# Mutating a minibinder against a grass tRNA methyltransferase

The target is tRNA (guanine(26)-N(2))-dimethyltransferase from Poaceae, possibly just one domain of it.

Target sequence: MASAPAAAPAVTFQPGRRAPLPPRCTHSERGVSFDPGSAFYRSDSAPGRDLAVLAATLHRRRRPDPSAPFLCLDAMCGSGVRALRYLAQAGADFVWANDASDALHPVIVGNLSRFEPVPPEGQRRWVVSHLDATRLLAERYLRREYFDVIDVDSFGSEAEYIRAAFLALKIGGLLYLTSTDWRSARGYGGKCSLSSYGAYVLPVPYPNEIGLRMLLGGAAREAAMLGFHIKPVFSYYAYHGPIFRAMVQLCHGKEDGISNYGFICHCKSCGQSQTFGFDELGQISCGCANRTVGCHFNHSCRPTLDRSSP

Starting binder: MKYKDIIIIIYKDDDGTIRINVRKRDKKGKIYEEIVDWKPDEDDEKGFDPIIDFLIKILEEILE

Every structure and outcome here comes from computation, with nothing measured by experiment.

## Round 1: I8->R, I9->T, E64->R

In the binder's first strand, I8 packs against target L51, F234 and Y236 and forms backbone hydrogen bonds with S235 and Y237. Its neighbor I9 rests on target Y237, while the binder's last residue, E64, makes a salt bridge with target R62.

Predicted binding is reduced, and the variant has no reliable pose. Putting a charge into a hydrophobic patch is a plausible cause, but so is turning the salt bridge into a pair of arginines.

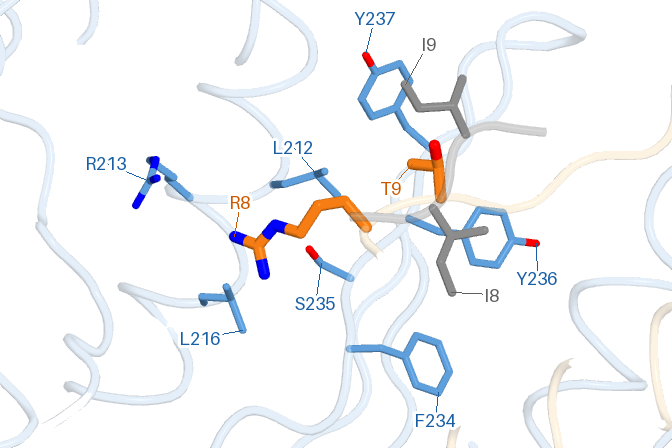
I8->R and I9->T overlaid on the earlier pose near target F234 to Y237, with old side chains gray, new ones orange and target residues blue. In every panel, a dashed line is a polar contact in that particular model; a bond that most other predictions lack is treated as absent in the text.

## Round 2: R23->Q, R25->Q, E64->T

These mutations remove three binder charges. On the second strand, R23 forms a salt bridge with target E209 and R25 sits near the like-charged target R213. E64 pairs with target R62.

Predicted binding is essentially unchanged, though the modelled pose is uncertain. Relief from repulsion might offset the lost salt bridges, or all three charges may matter little. The starting binder remains the working design.

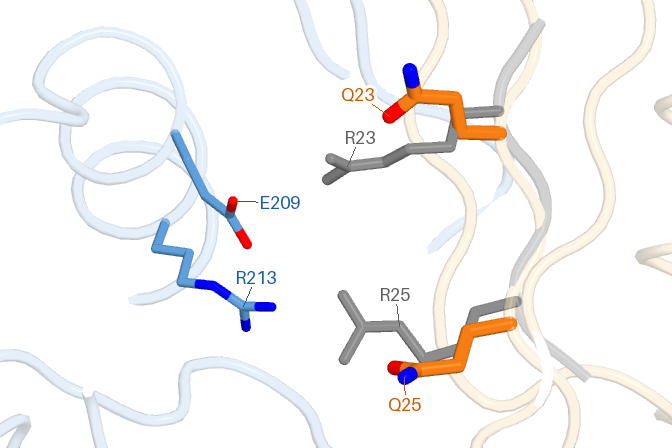
R23->Q and R25->Q overlaid on the earlier pose, with target E209 and R213.

## Round 3: I9->L, L63->G

Binder I9 lies against target Y237. L63, at the end of the binder's helix, packs against target L58 and V233.

Predicted binding stays about level, and neither mutation is kept. L9 still meets Y237, while G63 trades side-chain packing for a backbone hydrogen bond to target R62. The pose shifts and binder K12 reaches target Y239, which may compensate for the missing leucine.

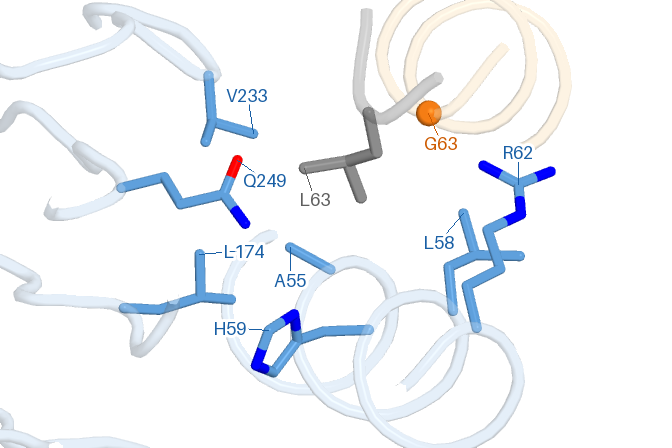
L63->G near target L58, R62 and V233.

## Round 4: I10->V

Binder I10, farther along the first strand, touches target P47 and Y236 and pairs its backbone with Y237.

Predicted binding is improved, and V10 enters the working design. It packs against target Y236, A238 and Y239 and adds backbone hydrogen bonding with Y239. Binder K12 also settles on Y239, and R25 no longer sits close to target R213. Valine suits a strand as isoleucine does, and being one carbon smaller probably lets the two strands pair over a longer stretch.

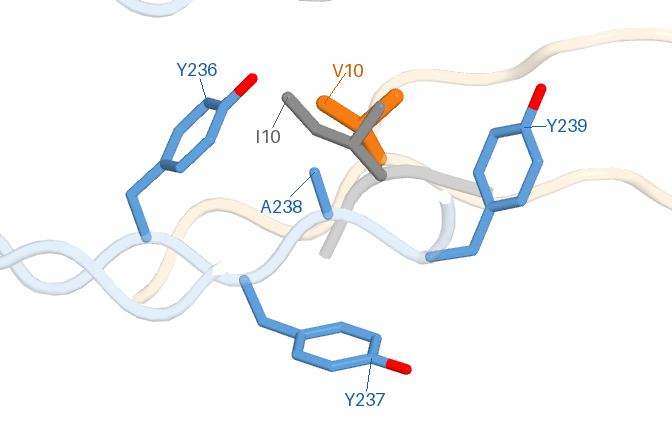
I10->V beside target Y236 to Y239, with the old binder overlaid on the new pose.

## Round 5: L59->N

From the binder's helix, L59 reaches a hydrophobic patch made of target L54, A55, L58 and F234.

Predicted binding is sharply reduced, with no trustworthy pose. Asparagine is close to leucine in size, but its amide needs hydrogen-bond partners that these side chains cannot offer. Its weaker preference for helices may add to the cost.

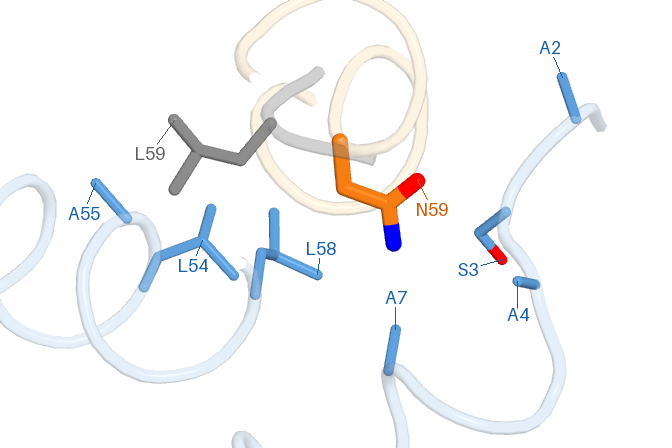
L59->N with target L54, A55 and L58.

## Round 6: I7->M, I9->L, L63->F

In the working design, I7 only grazes target L212 and S235, and I9 has just a light touch on Y237. Binder L63 packs against target L58 and V233.

Together the mutations improve predicted binding, and all three are carried forward. M7 packs against target E209 and L212, and L9 against Y237. F63 spreads across target A55, L58, H59, R62 and V233, with a backbone hydrogen bond to R62.

The pose shifts, bringing binder Y11 onto target Y237 and binder I18 onto Y239. Binder W38 leaves target P47, and E64 loses its salt bridge. Fuller hydrophobic packing probably explains the gain, though no one mutation can be credited.

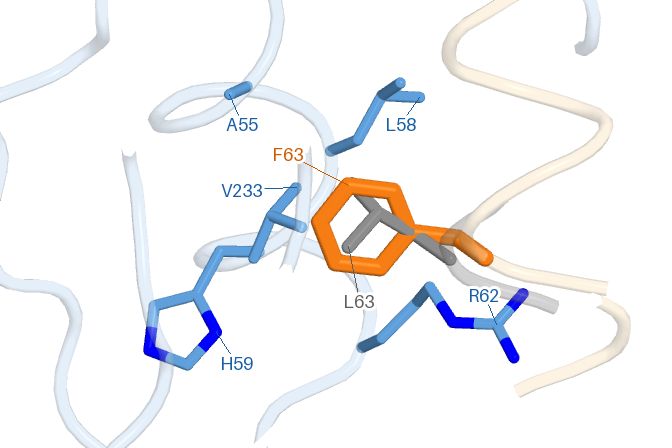
L63->F among target A55, L58, H59, R62 and V233.

## Round 7: I8->Q

Binder I8 sits against target L51, F234 and Y236, in the middle of the paired strand.

This one mutation leaves predicted binding greatly reduced and the pose unresolved. Glutamine could in principle make the same backbone hydrogen bonds, so the likely problem is a polar side chain where the target offers a greasy surface.

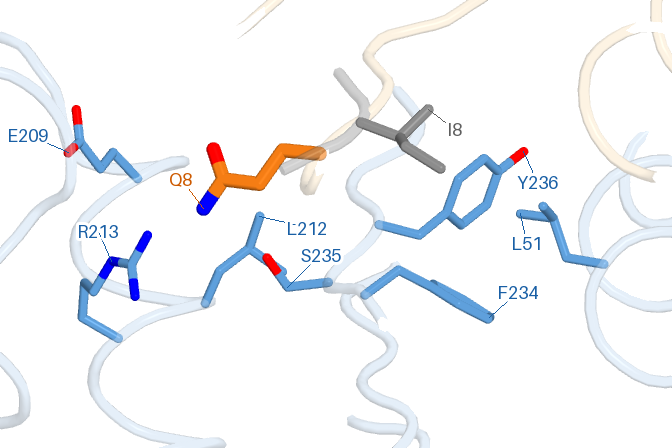
I8->Q overlaid on the earlier pose near target L51, F234 and Y236.

## Round 8: R23->F, E60->V

Binder R23 holds its salt bridge with target E209, and E60, on the helix, leans against target L58.

There is no clear change in predicted binding, so the working design stands. F23 packs against target R307, while V60 hardly reaches L58. The salt bridge looks dispensable, although the new aromatic contact could be making up for it.

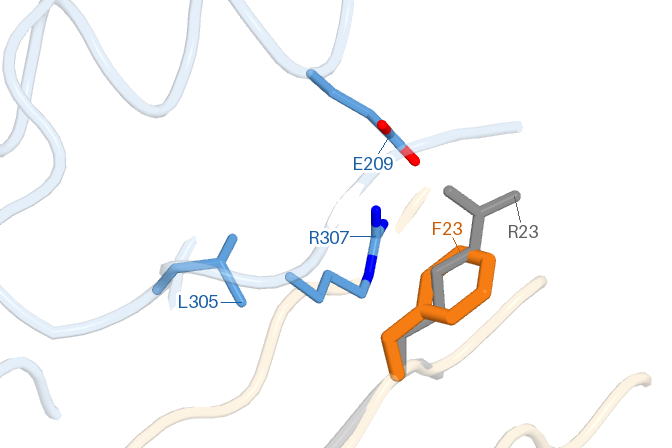
R23->F with target E209, L305 and R307.

## Round 9: I8->Y, D53->R

Binder I8 packs against target L51, F234 and Y236. D53, on the binder's helix, has no persistent contact with the target.

Predicted binding is heavily reduced. Y8 keeps the backbone pairing and touches F234 and Y236, but loses L51. R53 finds no steady partner, and binder I52 gains target P47. Tyrosine may be the wrong shape for this space, though an indirect effect of the charge reversal cannot be excluded.

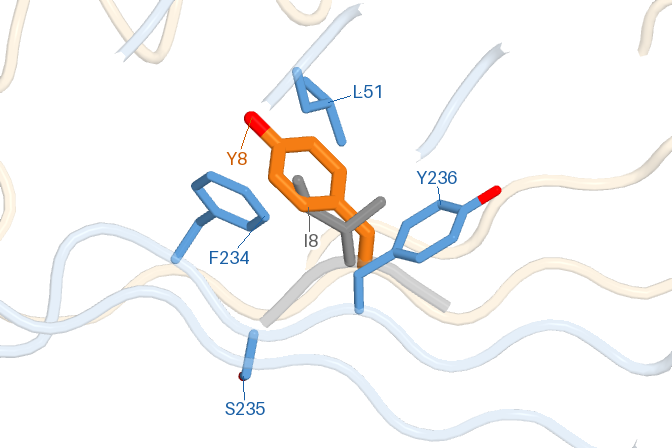
I8->Y against target L51, F234, S235 and Y236.

## Round 10: I8->T, K12->V, F63->S

These binder positions span the interface. I8 meets target L51, F234 and Y236, K12 lies on Y239, and F63 covers A55, L58, H59, R62 and V233.

The result is a large reduction in predicted binding, with no dependable pose. Threonine keeps isoleucine's branching but is smaller and polar, and serine gives up the whole ring. Lost hydrophobic packing is the likely cause, though the three effects cannot be separated.

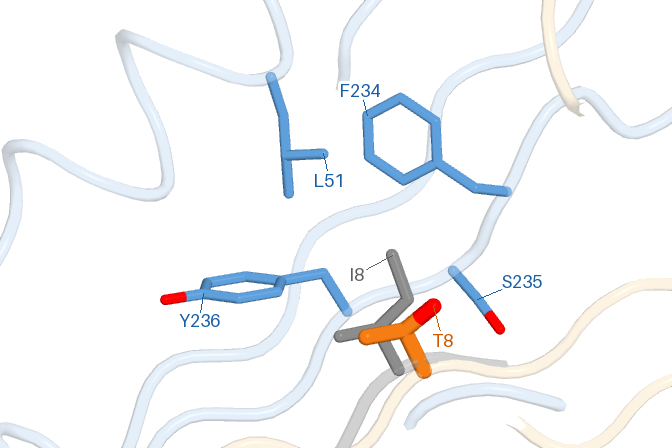
I8->T overlaid on the earlier pose, with target L51, F234, S235 and Y236.

## Round 11: R23->Y

Binder R23, the salt-bridge partner of target E209, now changes on its own.

Predicted binding is about the same, and arginine stays. Y23 only brushes target E209 and T304. Since little replaces the salt bridge, it probably contributes little, as is common for charge pairs exposed to water.

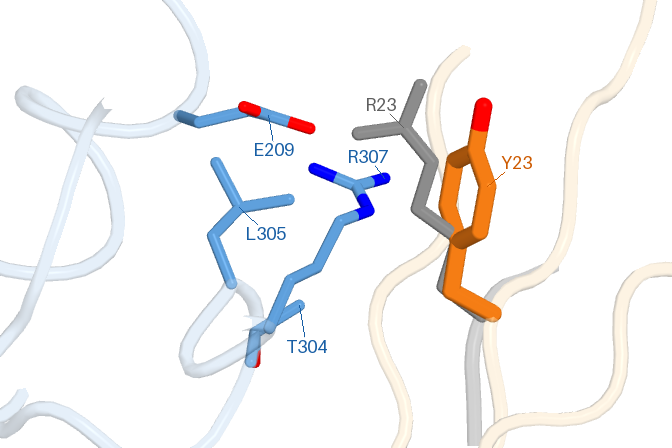
R23->Y near target E209, T304, L305 and R307.

## Round 12: E60->A

Binder E60 rests its side chain on target L58.

Trimming it leaves predicted binding effectively unchanged, and the mutation is not adopted. A60 makes only a faint contact with L58. As with valine in round 8, this suggests that packing from position 60 is of minor value.

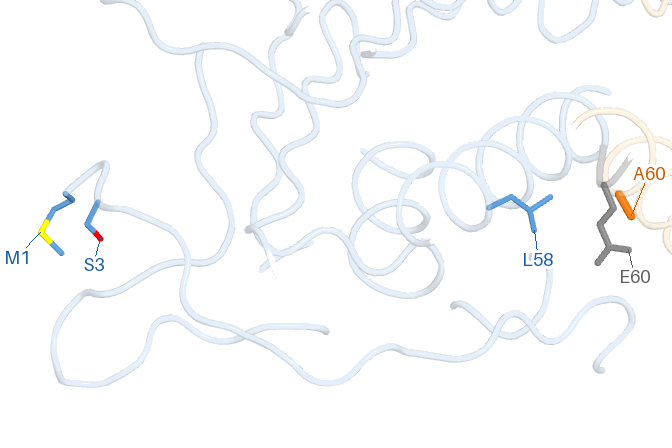
E60->A beside target L58.

## Round 13: K12->L, R23->D

Binder K12 packs against target Y239, and R23 pairs with target E209.

Predicted binding is strongly reduced. L12 still touches Y239, but D23 has no stable contact and binder I8 loses target F234. Neutral residues have been tolerated at position 23, so repulsion between aspartate and E209 is a reasonable suspect. Losing the lysine may also matter, since K12 is never changed alone.

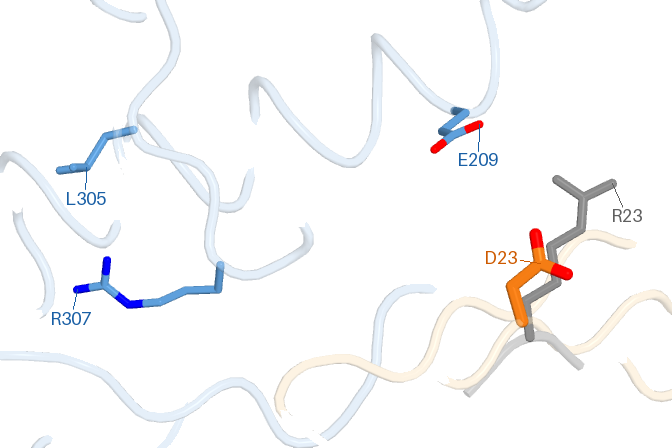
R23->D with target E209, L305 and R307.

## Round 14: R25->M, L59->V

Binder R25 now just skims target P303 and T304. Binder L59 packs against target L51, L54, A55 and F234.

Predicted binding is improved, and both mutations join the working design. M25 packs against target D306, and V59 against L54, A55 and L58. Binder L9, L55 and I62 gain target E209, P47 and F234 respectively, while E60 loses its packing on L58.

Unlike asparagine, valine keeps position 59 hydrophobic, and its smaller size may let the helix settle differently. Methionine removes a positive charge from the neighborhood of target R213. Either change could be responsible.

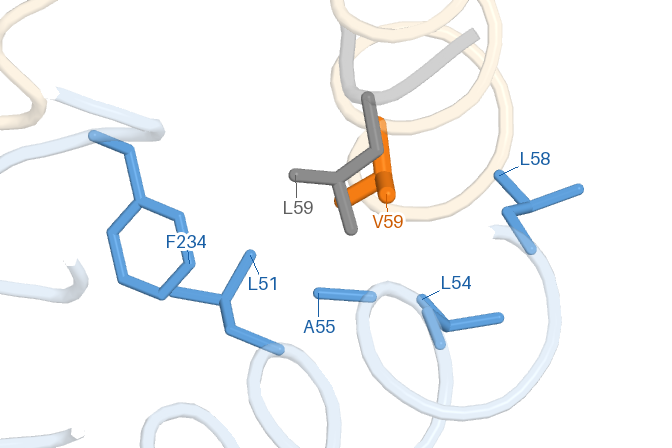
L59->V among target L51, L54, A55, L58 and F234.

## Round 15: I56->L

Binder I56 extends from the helix to target L54.

Although leucine is simply an isomer of isoleucine, predicted binding is reduced. L56 still meets L54. Binder W38 and E60 regain target P47 and L58, while binder M1 loses target Q249 and L9 loses E209. These exchanges offer no clear explanation, and I56 is retained.

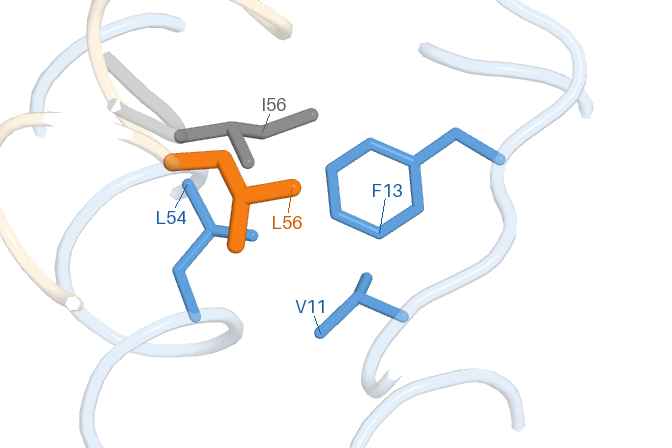
I56->L near target V11, F13 and L54.

## Round 16: I6->V

Binder I6, early in the first strand, packs against target F234 and hydrogen-bonds through its backbone to S235.

Predicted binding holds steady, and the working design keeps isoleucine. V6 preserves these contacts, though binder L9 slips off target E209. Either branched hydrophobic residue seems able to do this job.

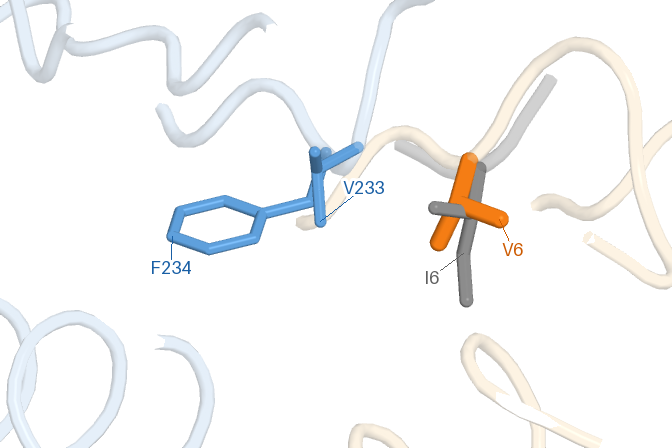
I6->V beside target V233 and F234.

## Round 17: D5->E, E45->D, E60->I

Binder D5 forms a salt bridge with target R213 and both hydrogen-bonds to and packs against T304. The binder's loop residue E45 has no lasting target contact, and E60 is only just in reach of target L58.

With these mutations, predicted binding is reduced, so none is kept. E5 retains the aspartate's contacts, D45 stays clear of the target and I60 only grazes L58. Elsewhere, binder M1 loses target V233 and Q249, I6 loses F234, and R23 approaches the like-charged target R307. The longer glutamate may displace the start of the strand, but it is not tested alone.

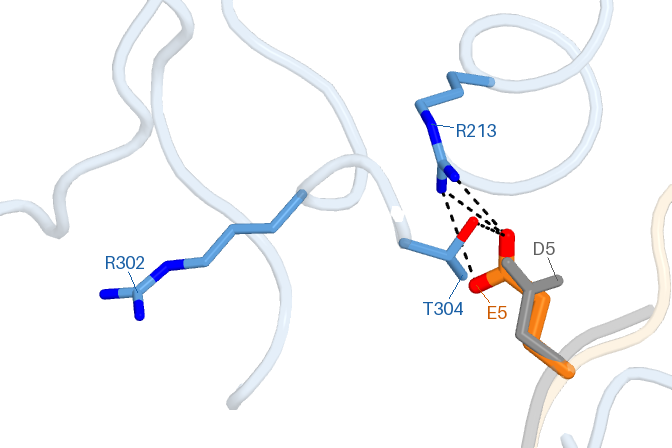
D5->E with target R213, R302 and T304.

## What this target wants from a binder

The best design is the one from round 14, carrying I7->M, I9->L, I10->V, R25->M, L59->V and L63->F. Its predicted binding is greatly improved over the start, and its interface is modelled with confidence.

Final binder: MKYKDIMILVYKDDDGTIRINVRKMDKKGKIYEEIVDWKPDEDDEKGFDPIIDFLIKIVEEIFE

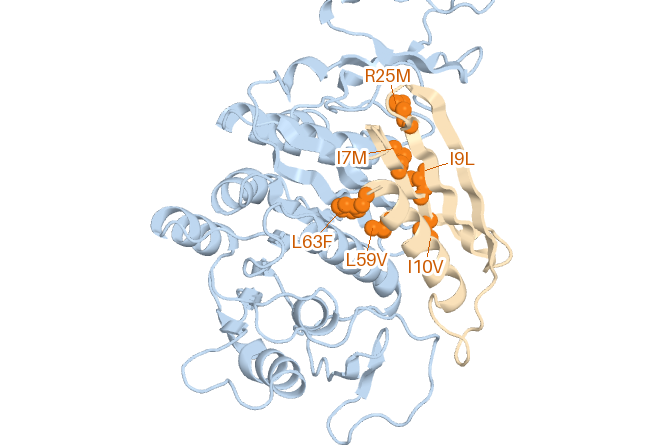
The final complex, with the target pale blue, the binder pale orange and side chains that differ from the start as orange spheres.

The predictions favor a binder strand whose positions 6, 8 and 10 pair with the target backbone at S235, Y237 and Y239. Position 6 accepts isoleucine or valine, and position 10 prefers valine. Position 8 is best left as isoleucine, since every variant replacing it does worse, including glutamine alone. On the strand's other face, M7 and L9 cover target E209, L212, R213 and Y237.

They also favor a hydrophobic helix face against target L51, L54, A55, L58 and V233. Isoleucine beats leucine at binder position 56. Valine at 59 and phenylalanine at 63 belong to the best design, though each arrived with other mutations.

The edges look more forgiving: binder position 23 tolerates tyrosine and position 60 alanine. The clearest things to avoid are polar side chains at 8 and 59. More tentatively, the predictions favor keeping D5 and K12, and keeping negative charge at position 23 away from target E209.